The signal recognition particle 19 kDa protein from Methanobacteriaceae poses an awkward chemical problem at this site. The surface is mostly helical and crowded with lysines and arginines, with a couple of leucines among them. A binder has to accommodate all that positive charge while finding something to hold on to between long, flexible side chains.

The target sequence is: MNLIIWPTYLDSRKSRSEGRRVPLEYAVESPTASEILRAARKLQLEASMESDRAYPPSWWESSGRVVVEYNGKKSELLPKIARLVRSSRKR

The binder is a nanobody, and its starting sequence is: QVQLQESGGGLVQAGGSLRLSCAASGRGLSNLQIGWFRQAPGTEREFVAAILWSEGLTYYADSVKGRFTISIDKAKNTVYLQMNSLKPEDTAVYYCAAADIKSRSEEYQYWGQGTQVTVSS

Folding the sequences together gives this model.
Amino acid sequence: MNLIIWPTYLDSRKSRSEGRRVPLEYAVESPTASEILRAARKLQLEASMESDRAYPPSWWESSGRVVVEYNGKKSELLPKIARLVRSSRKR
Amino acid sequence: QVQLQESGGGLVQAGGSLRLSCAASGRGLSNLQIGWFRQAPGTEREFVAAILWSEGLTYYADSVKGRFTISIDKAKNTVYLQMNSLKPEDTAVYYCAAADIKSRSEEYQYWGQGTQVTVSS
């Protein structure tokens, strides 16, 4: 099953109504599709990036998106991706 | 700069349990994601489980979820794979591997030599 992960889903600058899908404690400031792709692949998921896509509620931002082959729950995966992205940034 | 050494492999009957260890040494261990992979003869290497050193965040392949548990003892710089309810299909050489999470590389860069696990029916 293919899941679509928009950077907005993980973005600490966004409210849930603006598209955030993870609790703020796991969220990342301005995450990029490239960071999400790297995290997904480090978890050994089949993933690809679609660079020219804009999240419809935020159509003025062409953030791209990540497509992940995943058969589990999105609510389980998204926080793991967010935490890995955040850990990749911290010194 | 990171060295990994697996241990704990062996022969076990189906339904049994075995615990693998991966001793890590070197610099920058807190930046690592440690993973277990396995390879049976005539097959491609398969991901089993991973743990993020710094936070203990875990992820499992569907084929082992609920049966295997990955954990870390930071005081001993050792990652464990507890394998329960073993099946003949789990027979493989098990490798410990590490990826530097700050690297732009998507691949695991460091690998151990492997330890054989054989599950008899």

Numbering runs sequentially along each chain and follows no antibody convention. Every structure and outcome here is computed, and none comes from an experiment.

In the starting model, the binder's CDR2 lies against the target helix carrying Lys80, Arg83 and Leu84, while CDR3 reaches across to the helix carrying Arg38, Arg41 and Lys42. Each variant is compared with its parent, the best design up to that point.

We begin in CDR3 with Tyr108→Phe, removing a hydroxyl that hydrogen-bonds to the backbone of the target's Lys42. The variant's predicted binding is improved, and it becomes the parent. Phe108 only grazes the target's Gln44. Elsewhere, the binder's Glu55 gains packing against target Arg83, and its Glu106 against target Lys42. The binder's Ile101 stops packing on target Ser88, and Glu106 loses its salt bridge to target Arg41. The hydroxyl seems dispensable, but this mixed exchange does not clearly explain the gain.

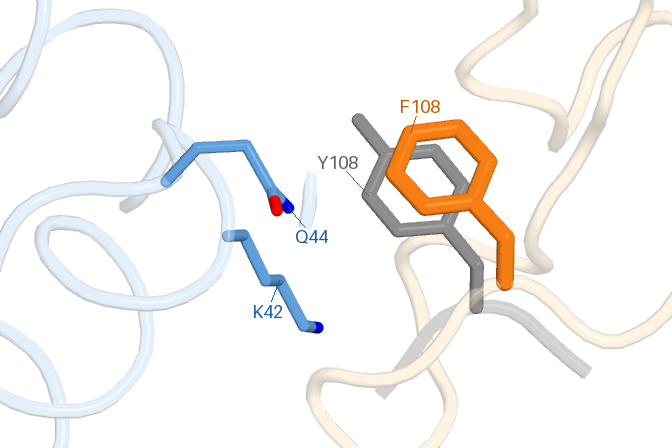
Tyr108→Phe near the target's Lys42 and Gln44, with the old side chain in gray, the new one in orange and target residues in blue. The close-ups each come from a single predicted structure, whose polar contacts are dashed; the discussion ignores those that don't recur across predictions.

Ser103→Ile changes a CDR3 residue whose main chain hydrogen-bonds to the target's Lys42. With this substitution, the binder is predicted to hold the target much less firmly. No reliable pose emerges, so there are no new contacts to read. Isoleucine has the same main-chain groups to offer, but its bulky, β-branched side chain may disfavor the loop shape that presents them.

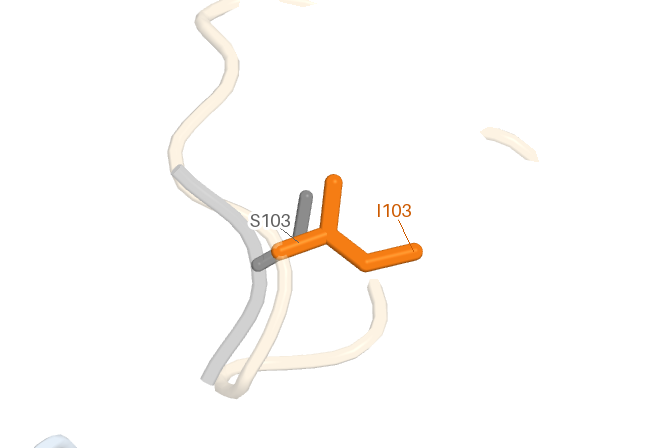
Ser103→Ile, with the variant superimposed on the parent's pose and no target residue near enough to draw.

Further along CDR3, Glu106 lies against the target's Arg38, Arg41 and Lys42. Swap in Glu106→Trp and the nanobody ends up a far weaker binder in the prediction, without a convincing placement on the target. Tryptophan can stack against arginine, but here it replaces a flexible acid among basic side chains. Both the lost charge and the rigid bulk could count against it.

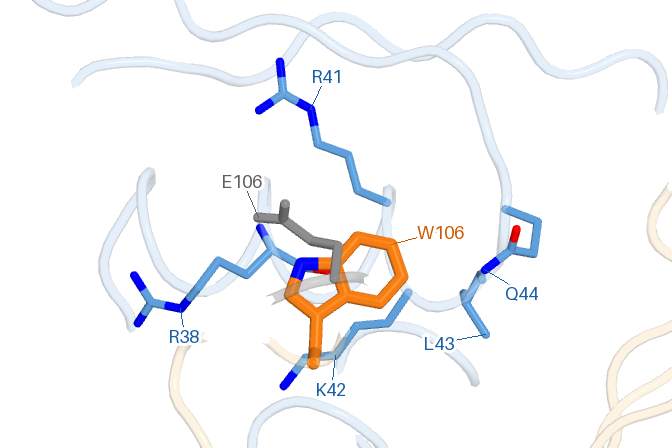
Glu106→Trp overlaid on the parent's pose, beside the target's Arg38, Arg41, Lys42, Leu43 and Gln44.

In CDR1, Gln33 makes only glancing contact with the target's Lys42 in the parent. If Gln33→Phe is applied, computed binding drops sharply. The ring packs on the target's Leu43, but the pose shifts. The binder's Ile101 loses its main-chain hydrogen bonds to target Lys42 and Ser88, and its Glu55 no longer packs on target Arg83. The hydrophobic contact apparently comes at the expense of seating CDR3 properly.

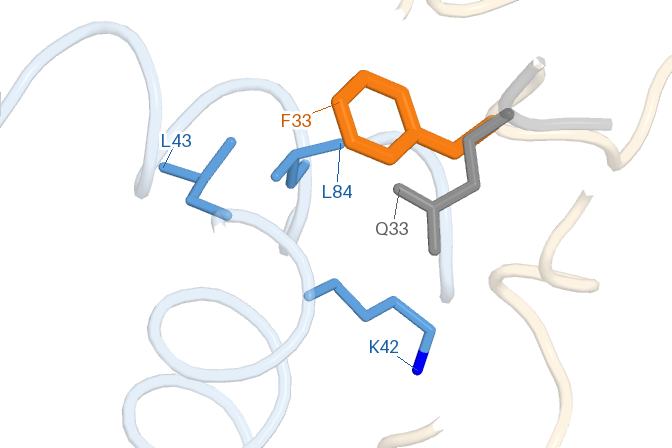
Gln33→Phe with the target's Lys42, Leu43 and Leu84.

Glu55→Asn alters a CDR2 residue that both packs against the target's Arg83 and forms a salt bridge with it. In predicted binding, this variant is severely impaired, and the model cannot settle on a pose. Asparagine is neutral and one carbon shorter, so it probably gives up both the charge pairing and the reach needed to lie along the arginine.

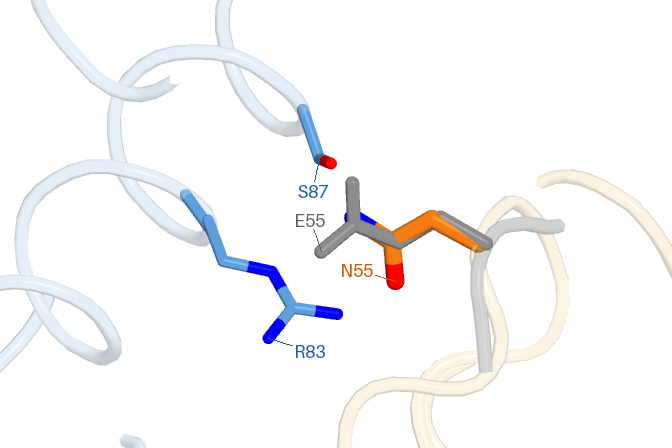
Glu55→Asn superimposed on the parent's pose, next to the target's Arg83 and Ser87.

Nearby in CDR2, Leu57 rests on the target's Lys80 and Arg83. With Leu57→Ala, the binder is expected to grip the target far less firmly, and no dependable complex is found. Lysine and arginine are charged at their tips but have hydrocarbon stems that a leucine can cover. A methyl group is presumably too small to do that.

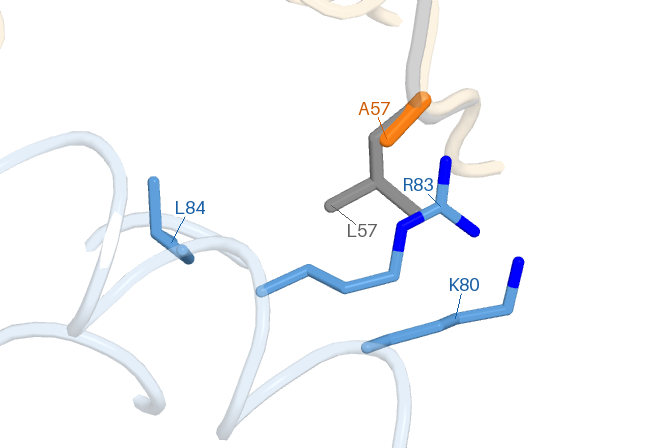
Leu57→Ala laid over the parent's pose, with the target's Lys80, Arg83 and Leu84.

Glu106→Tyr returns to the CDR3 glutamate that packs on the target's Arg38, Arg41 and Lys42. The substitution leaves a much weaker predicted binder, with no trustworthy pose. Tyrosine is smaller than tryptophan and carries a hydroxyl, yet it fails in the same way. That suggests a preference for an acidic or flexible side chain, although these two aromatics cannot tell us which property matters.

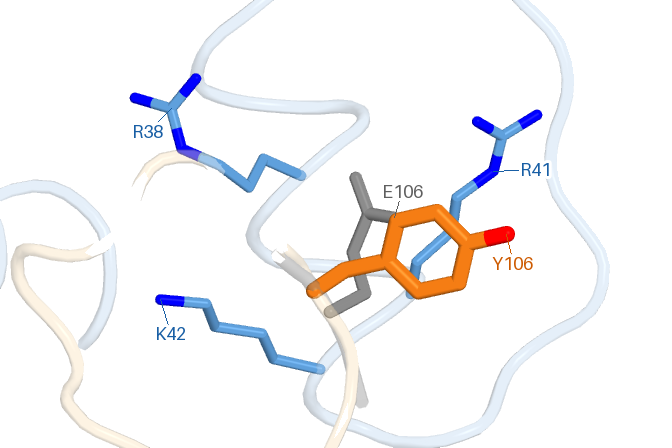
Glu106→Tyr near the target's Arg38, Arg41 and Lys42.

Tyr59, at the end of CDR2, packs on the target's Leu43 and hydrogen-bonds to the backbone of its Lys42. Apply Tyr59→Trp and predicted binding goes up, making this variant the new parent. Tryptophan keeps both interactions, with its ring NH as the likely hydrogen-bond donor, and the binder's Arg104 gains packing against target Arg38. The broader ring may cover the leucine more fully while still satisfying the backbone carbonyl.

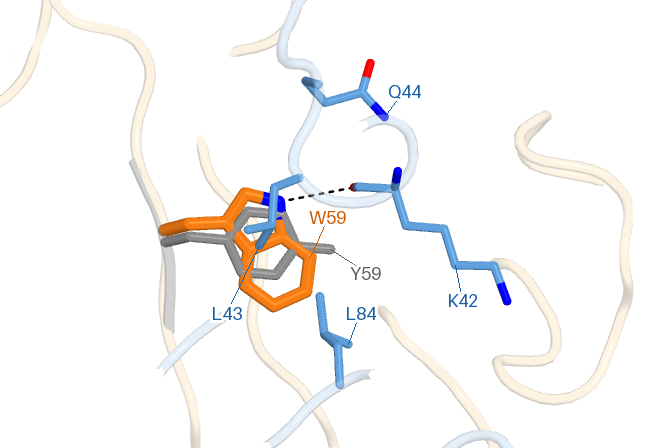
Tyr59→Trp with the target's Lys42, Leu43, Gln44 and Leu84.

Leu57→Ala is now made in the parent carrying Trp59, where the binder's leucine still lies on the target's Lys80 and Arg83. Computed binding is badly impaired, and once more there is no credible pose. The tryptophan two residues away evidently cannot make up for the missing leucine.

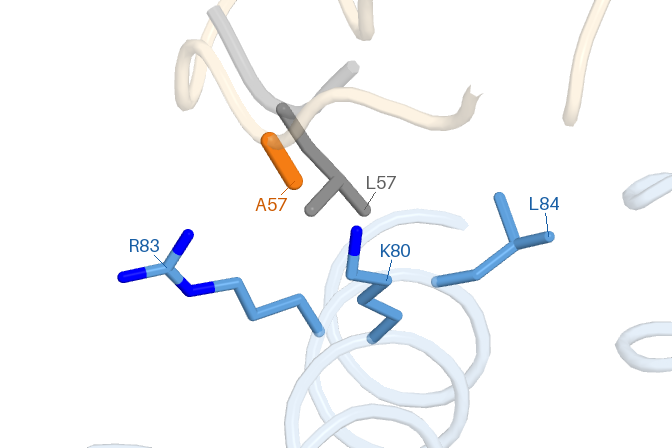
Leu57→Ala in the Trp59 background, near the target's Lys80, Arg83 and Leu84.

Leu52→Ile moves the branch point of a CDR2 side chain that packs against the target's Leu84. With this substitution, the binder holds the target less firmly in the model. Ile52 hardly reaches Leu84, and a new hydrogen bond from the binder's Trp59 to the backbone of target Leu43 does not compensate. Since the two isomers have nearly the same size and hydrophobicity, shape is the likely cause.

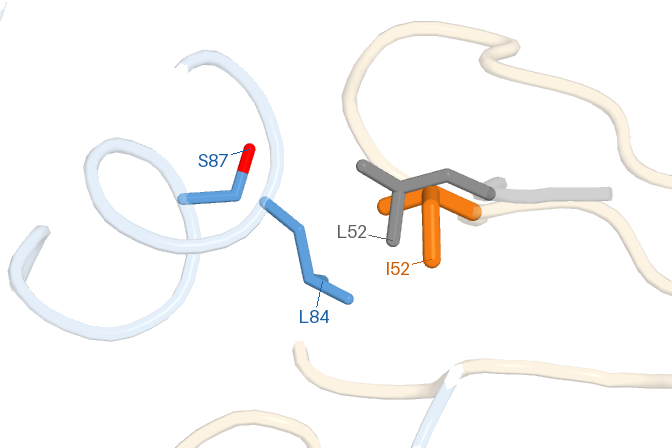
Leu52→Ile beside the target's Leu84 and Ser87.

Gln33→Tyr revisits the CDR1 glutamine that just brushes the target's Lys42. The result is a weaker predicted binder, though the penalty is smaller than phenylalanine incurred on the earlier parent. Tyr33 packs on Lys42, the binder's framework Phe37 meets target Gln44, and its Trp59 gains contacts with target Leu43 and Leu45. As with phenylalanine, however, the binder's Ile101 loses its main-chain bonds to target Lys42 and Ser88, and its Glu55 loses packing on target Arg83. Those losses seem to outweigh the added contacts.

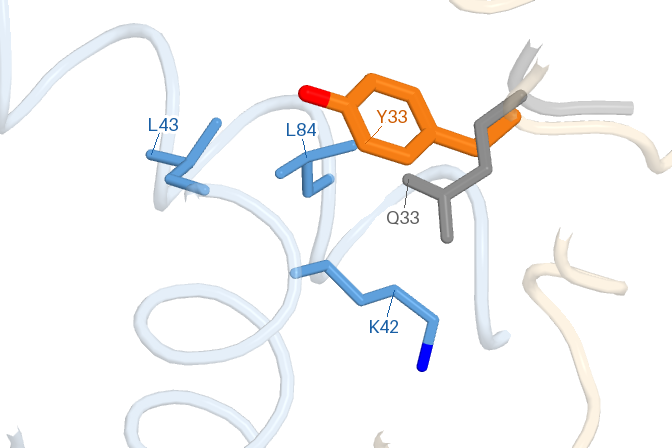
Gln33→Tyr among the target's Lys42, Leu43 and Leu84.

Arg104 in CDR3 packs against the target's Arg38, placing two positive charges close together. If Arg104→Asp is applied, binding is predicted to rise, and this variant takes over as parent. Asp104 scarcely touches Arg38, while the binder's Lys102 gains a hydrogen bond to the backbone of target Arg89. No salt bridge appears at the new aspartate, so the benefit probably comes from relieving repulsion and better matching the site's overall charge.

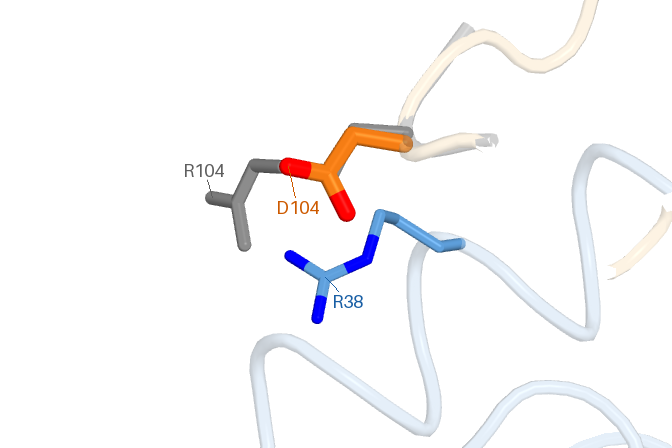
Arg104→Asp near the target's Arg38.

Leu52→Met puts a longer, unbranched chain in place of the binder's leucine that rests on the target's Leu84. The variant's predicted binding is greatly impaired. Met52 reaches the target's Lys80 and Arg83 as well as Leu84, and the binder's Gln33, Phe37 and Asp62 pick up contacts. Against that, the binder's Leu57 comes off target Arg83, its Trp59 loses the bond to target Lys42, and its Ile101 loses the bond to target Ser88. Methionine seems to intrude on space that Leu57 was using, unsettling the interface around it.

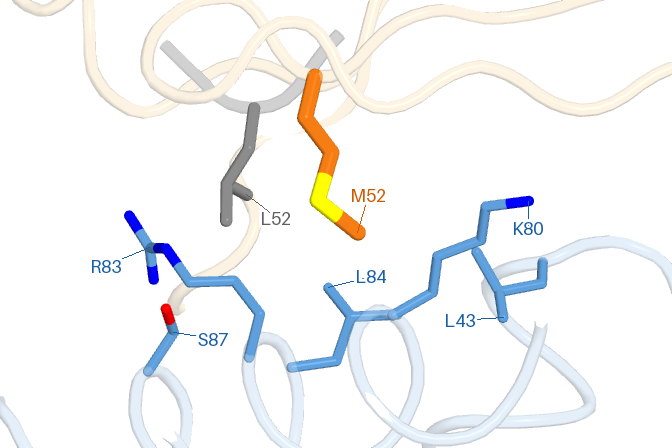
Leu52→Met with the target's Leu43, Lys80, Arg83, Leu84 and Ser87.

Gln33→Glu adds a charge, with almost no change in size, where CDR1 lightly touches the target's Lys42. With it, the binder is computed to hold the target much less firmly, and it finds no well-defined pose. An acid near a lysine looks attractive, but this region also presents backbone carbonyls, to which glutamine can donate a hydrogen bond and glutamate cannot. That may be the trouble, though without a pose it remains conjecture.

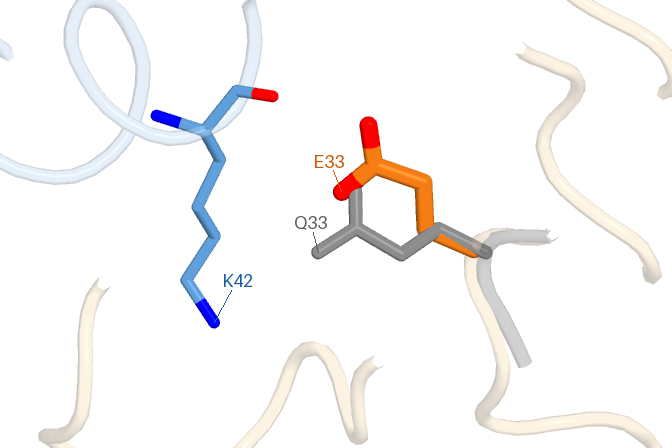
Gln33→Glu beside the target's Lys42.

Leu57→Phe enlarges the CDR2 side chain lying on the target's Lys80 and Arg83. This makes for a far weaker binder in the calculation. Phe57 still packs on both residues, and the binder's Lys102 gains contact with target Lys90. However, the binder's Trp59 loses its hydrogen bond to target Lys42, and its Ile101 leaves target Leu84. Hydrophobicity alone appears insufficient here, perhaps because the ring changes how the neighboring residues sit.

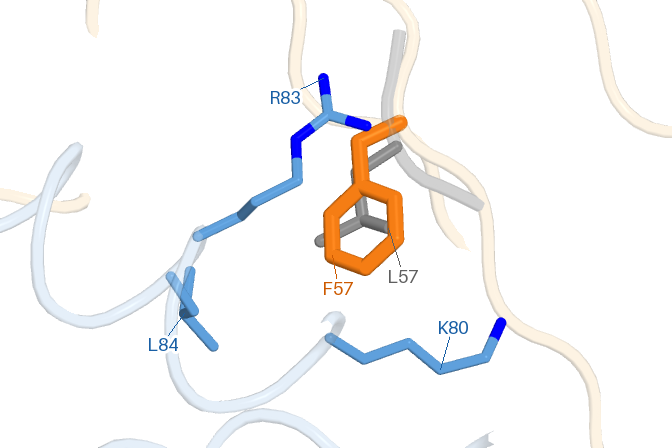
Leu57→Phe against the target's Lys80, Arg83 and Leu84.

Leu52→Phe places an aromatic ring where the binder's leucine meets the target's Leu84. Predicted binding falls steeply. Like methionine, phenylalanine extends onto the target's Lys80 and Arg83, and the binder's Gln33, Phe37 and Trp59 gain contacts. The same losses follow too: the binder's Leu57 leaves target Arg83, and the bonds from its Trp59 to target Lys42 and its Ile101 to target Ser88 disappear. Taken with isoleucine, these variants suggest that the position has to reach Leu84 without spreading beyond it.

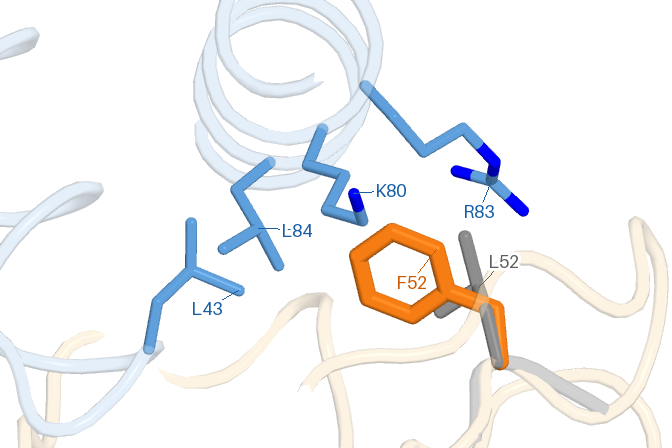
Leu52→Phe, with the parent superimposed on the variant's pose, near the target's Leu43, Lys80, Arg83 and Leu84.

Ile101→Leu changes a CDR3 residue whose side chain packs on the target's Leu84 and whose main chain hydrogen-bonds to the target's Lys42 and Ser88. The variant is impaired in predicted binding. Leu101 keeps the bond to Lys42 but loses the other interactions, and the binder's Ser103 also loses its main-chain bond to that lysine. Isoleucine's β-branched shape may both fit against Leu84 and help hold the loop in register.

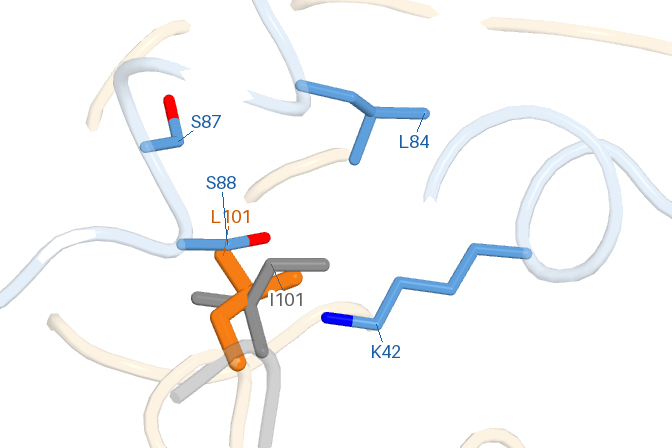
Ile101→Leu with the target's Lys42, Leu84, Ser87 and Ser88.

Leu57→Asp brings a negative charge to the CDR2 position that packs on the target's Lys80 and Arg83. With this substitution, the modelled hold on the target is much looser. Asp57 makes only marginal contact with Arg83, and the binder's Glu55 loses its own salt bridge to that arginine. The binder's Trp59 also loses its bond to target Lys42, and its Ile101 leaves target Leu84, despite new contacts from its Gln33 and Lys102. What this position apparently needs is a leucine-sized cover for the hydrocarbon stems, which a short acid cannot provide.

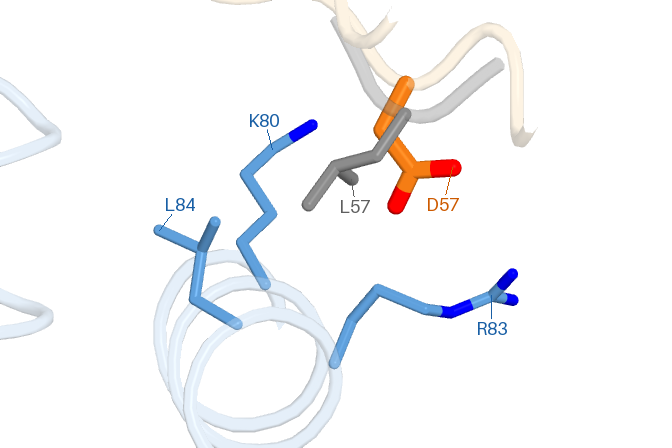
Leu57→Asp near the target's Lys80, Arg83 and Leu84.

Ile101→Arg introduces a long, charged side chain where CDR3 packs on the target's Leu84 and makes main-chain bonds to its Lys42 and Ser88. The nanobody ends up a far weaker predicted binder, with no reliable pose. Arginine probably spoils the close fit that even leucine could not reproduce, and it adds positive charge against an already basic surface.

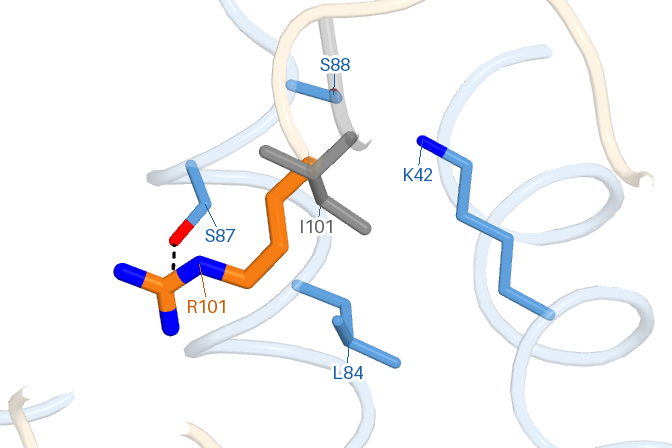
Ile101→Arg beside the target's Lys42, Leu84, Ser87 and Ser88.

The best design overall carries Tyr59→Trp/Arg104→Asp/Tyr108→Phe. It is predicted to bind much better than the starting nanobody, and its interface is modelled with confidence.

Its sequence is: QVQLQESGGGLVQAGGSLRLSCAASGRGLSNLQIGWFRQAPGTEREFVAAILWSEGLTWYADSVKGRFTISIDKAKNTVYLQMNSLKPEDTAVYYCAAADIKSDSEEFQYWGQGTQVTVSS

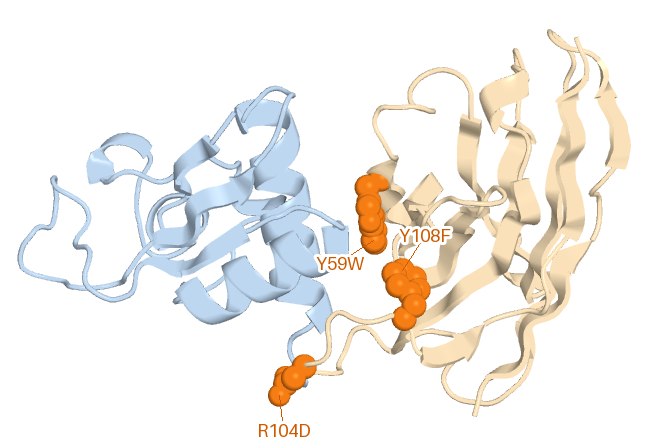
The whole final complex, with the target in pale blue, the binder in pale orange and the side chains that differ from the start as orange spheres.

For this target, the predictions favor a closely fitted hydrophobic center. On the binder, that means Leu52 and Ile101 against the target's Leu84, Leu57 across the stems of its Lys80 and Arg83, and Trp59 covering its Leu43 while hydrogen-bonding to the backbone of its Lys42. Main-chain hydrogen bonds from the binder's Ile101 and Ser103 appear to secure CDR3, which argues for keeping isoleucine's shape at the first and a small side chain at the second.

Around that center, the models favor acids at particular binder positions: Glu55 paired with the target's Arg83, Glu106 lying along its Arg38 and Arg41, and Asp104 in place of an arginine near its Arg38. Binder position 108 does better without its hydroxyl, and position 33 does best as a neutral glutamine. The changes to avoid are aromatics at binder positions 33 and 106, departures from leucine at 52 and 57, positive charge at 101 or 104, and acids at 33 or 57, however inviting the nearby lysines look. Extra contacts are a poor trade in these predictions when they cost the hydrogen bonds made by the binder's Trp59 and Ile101.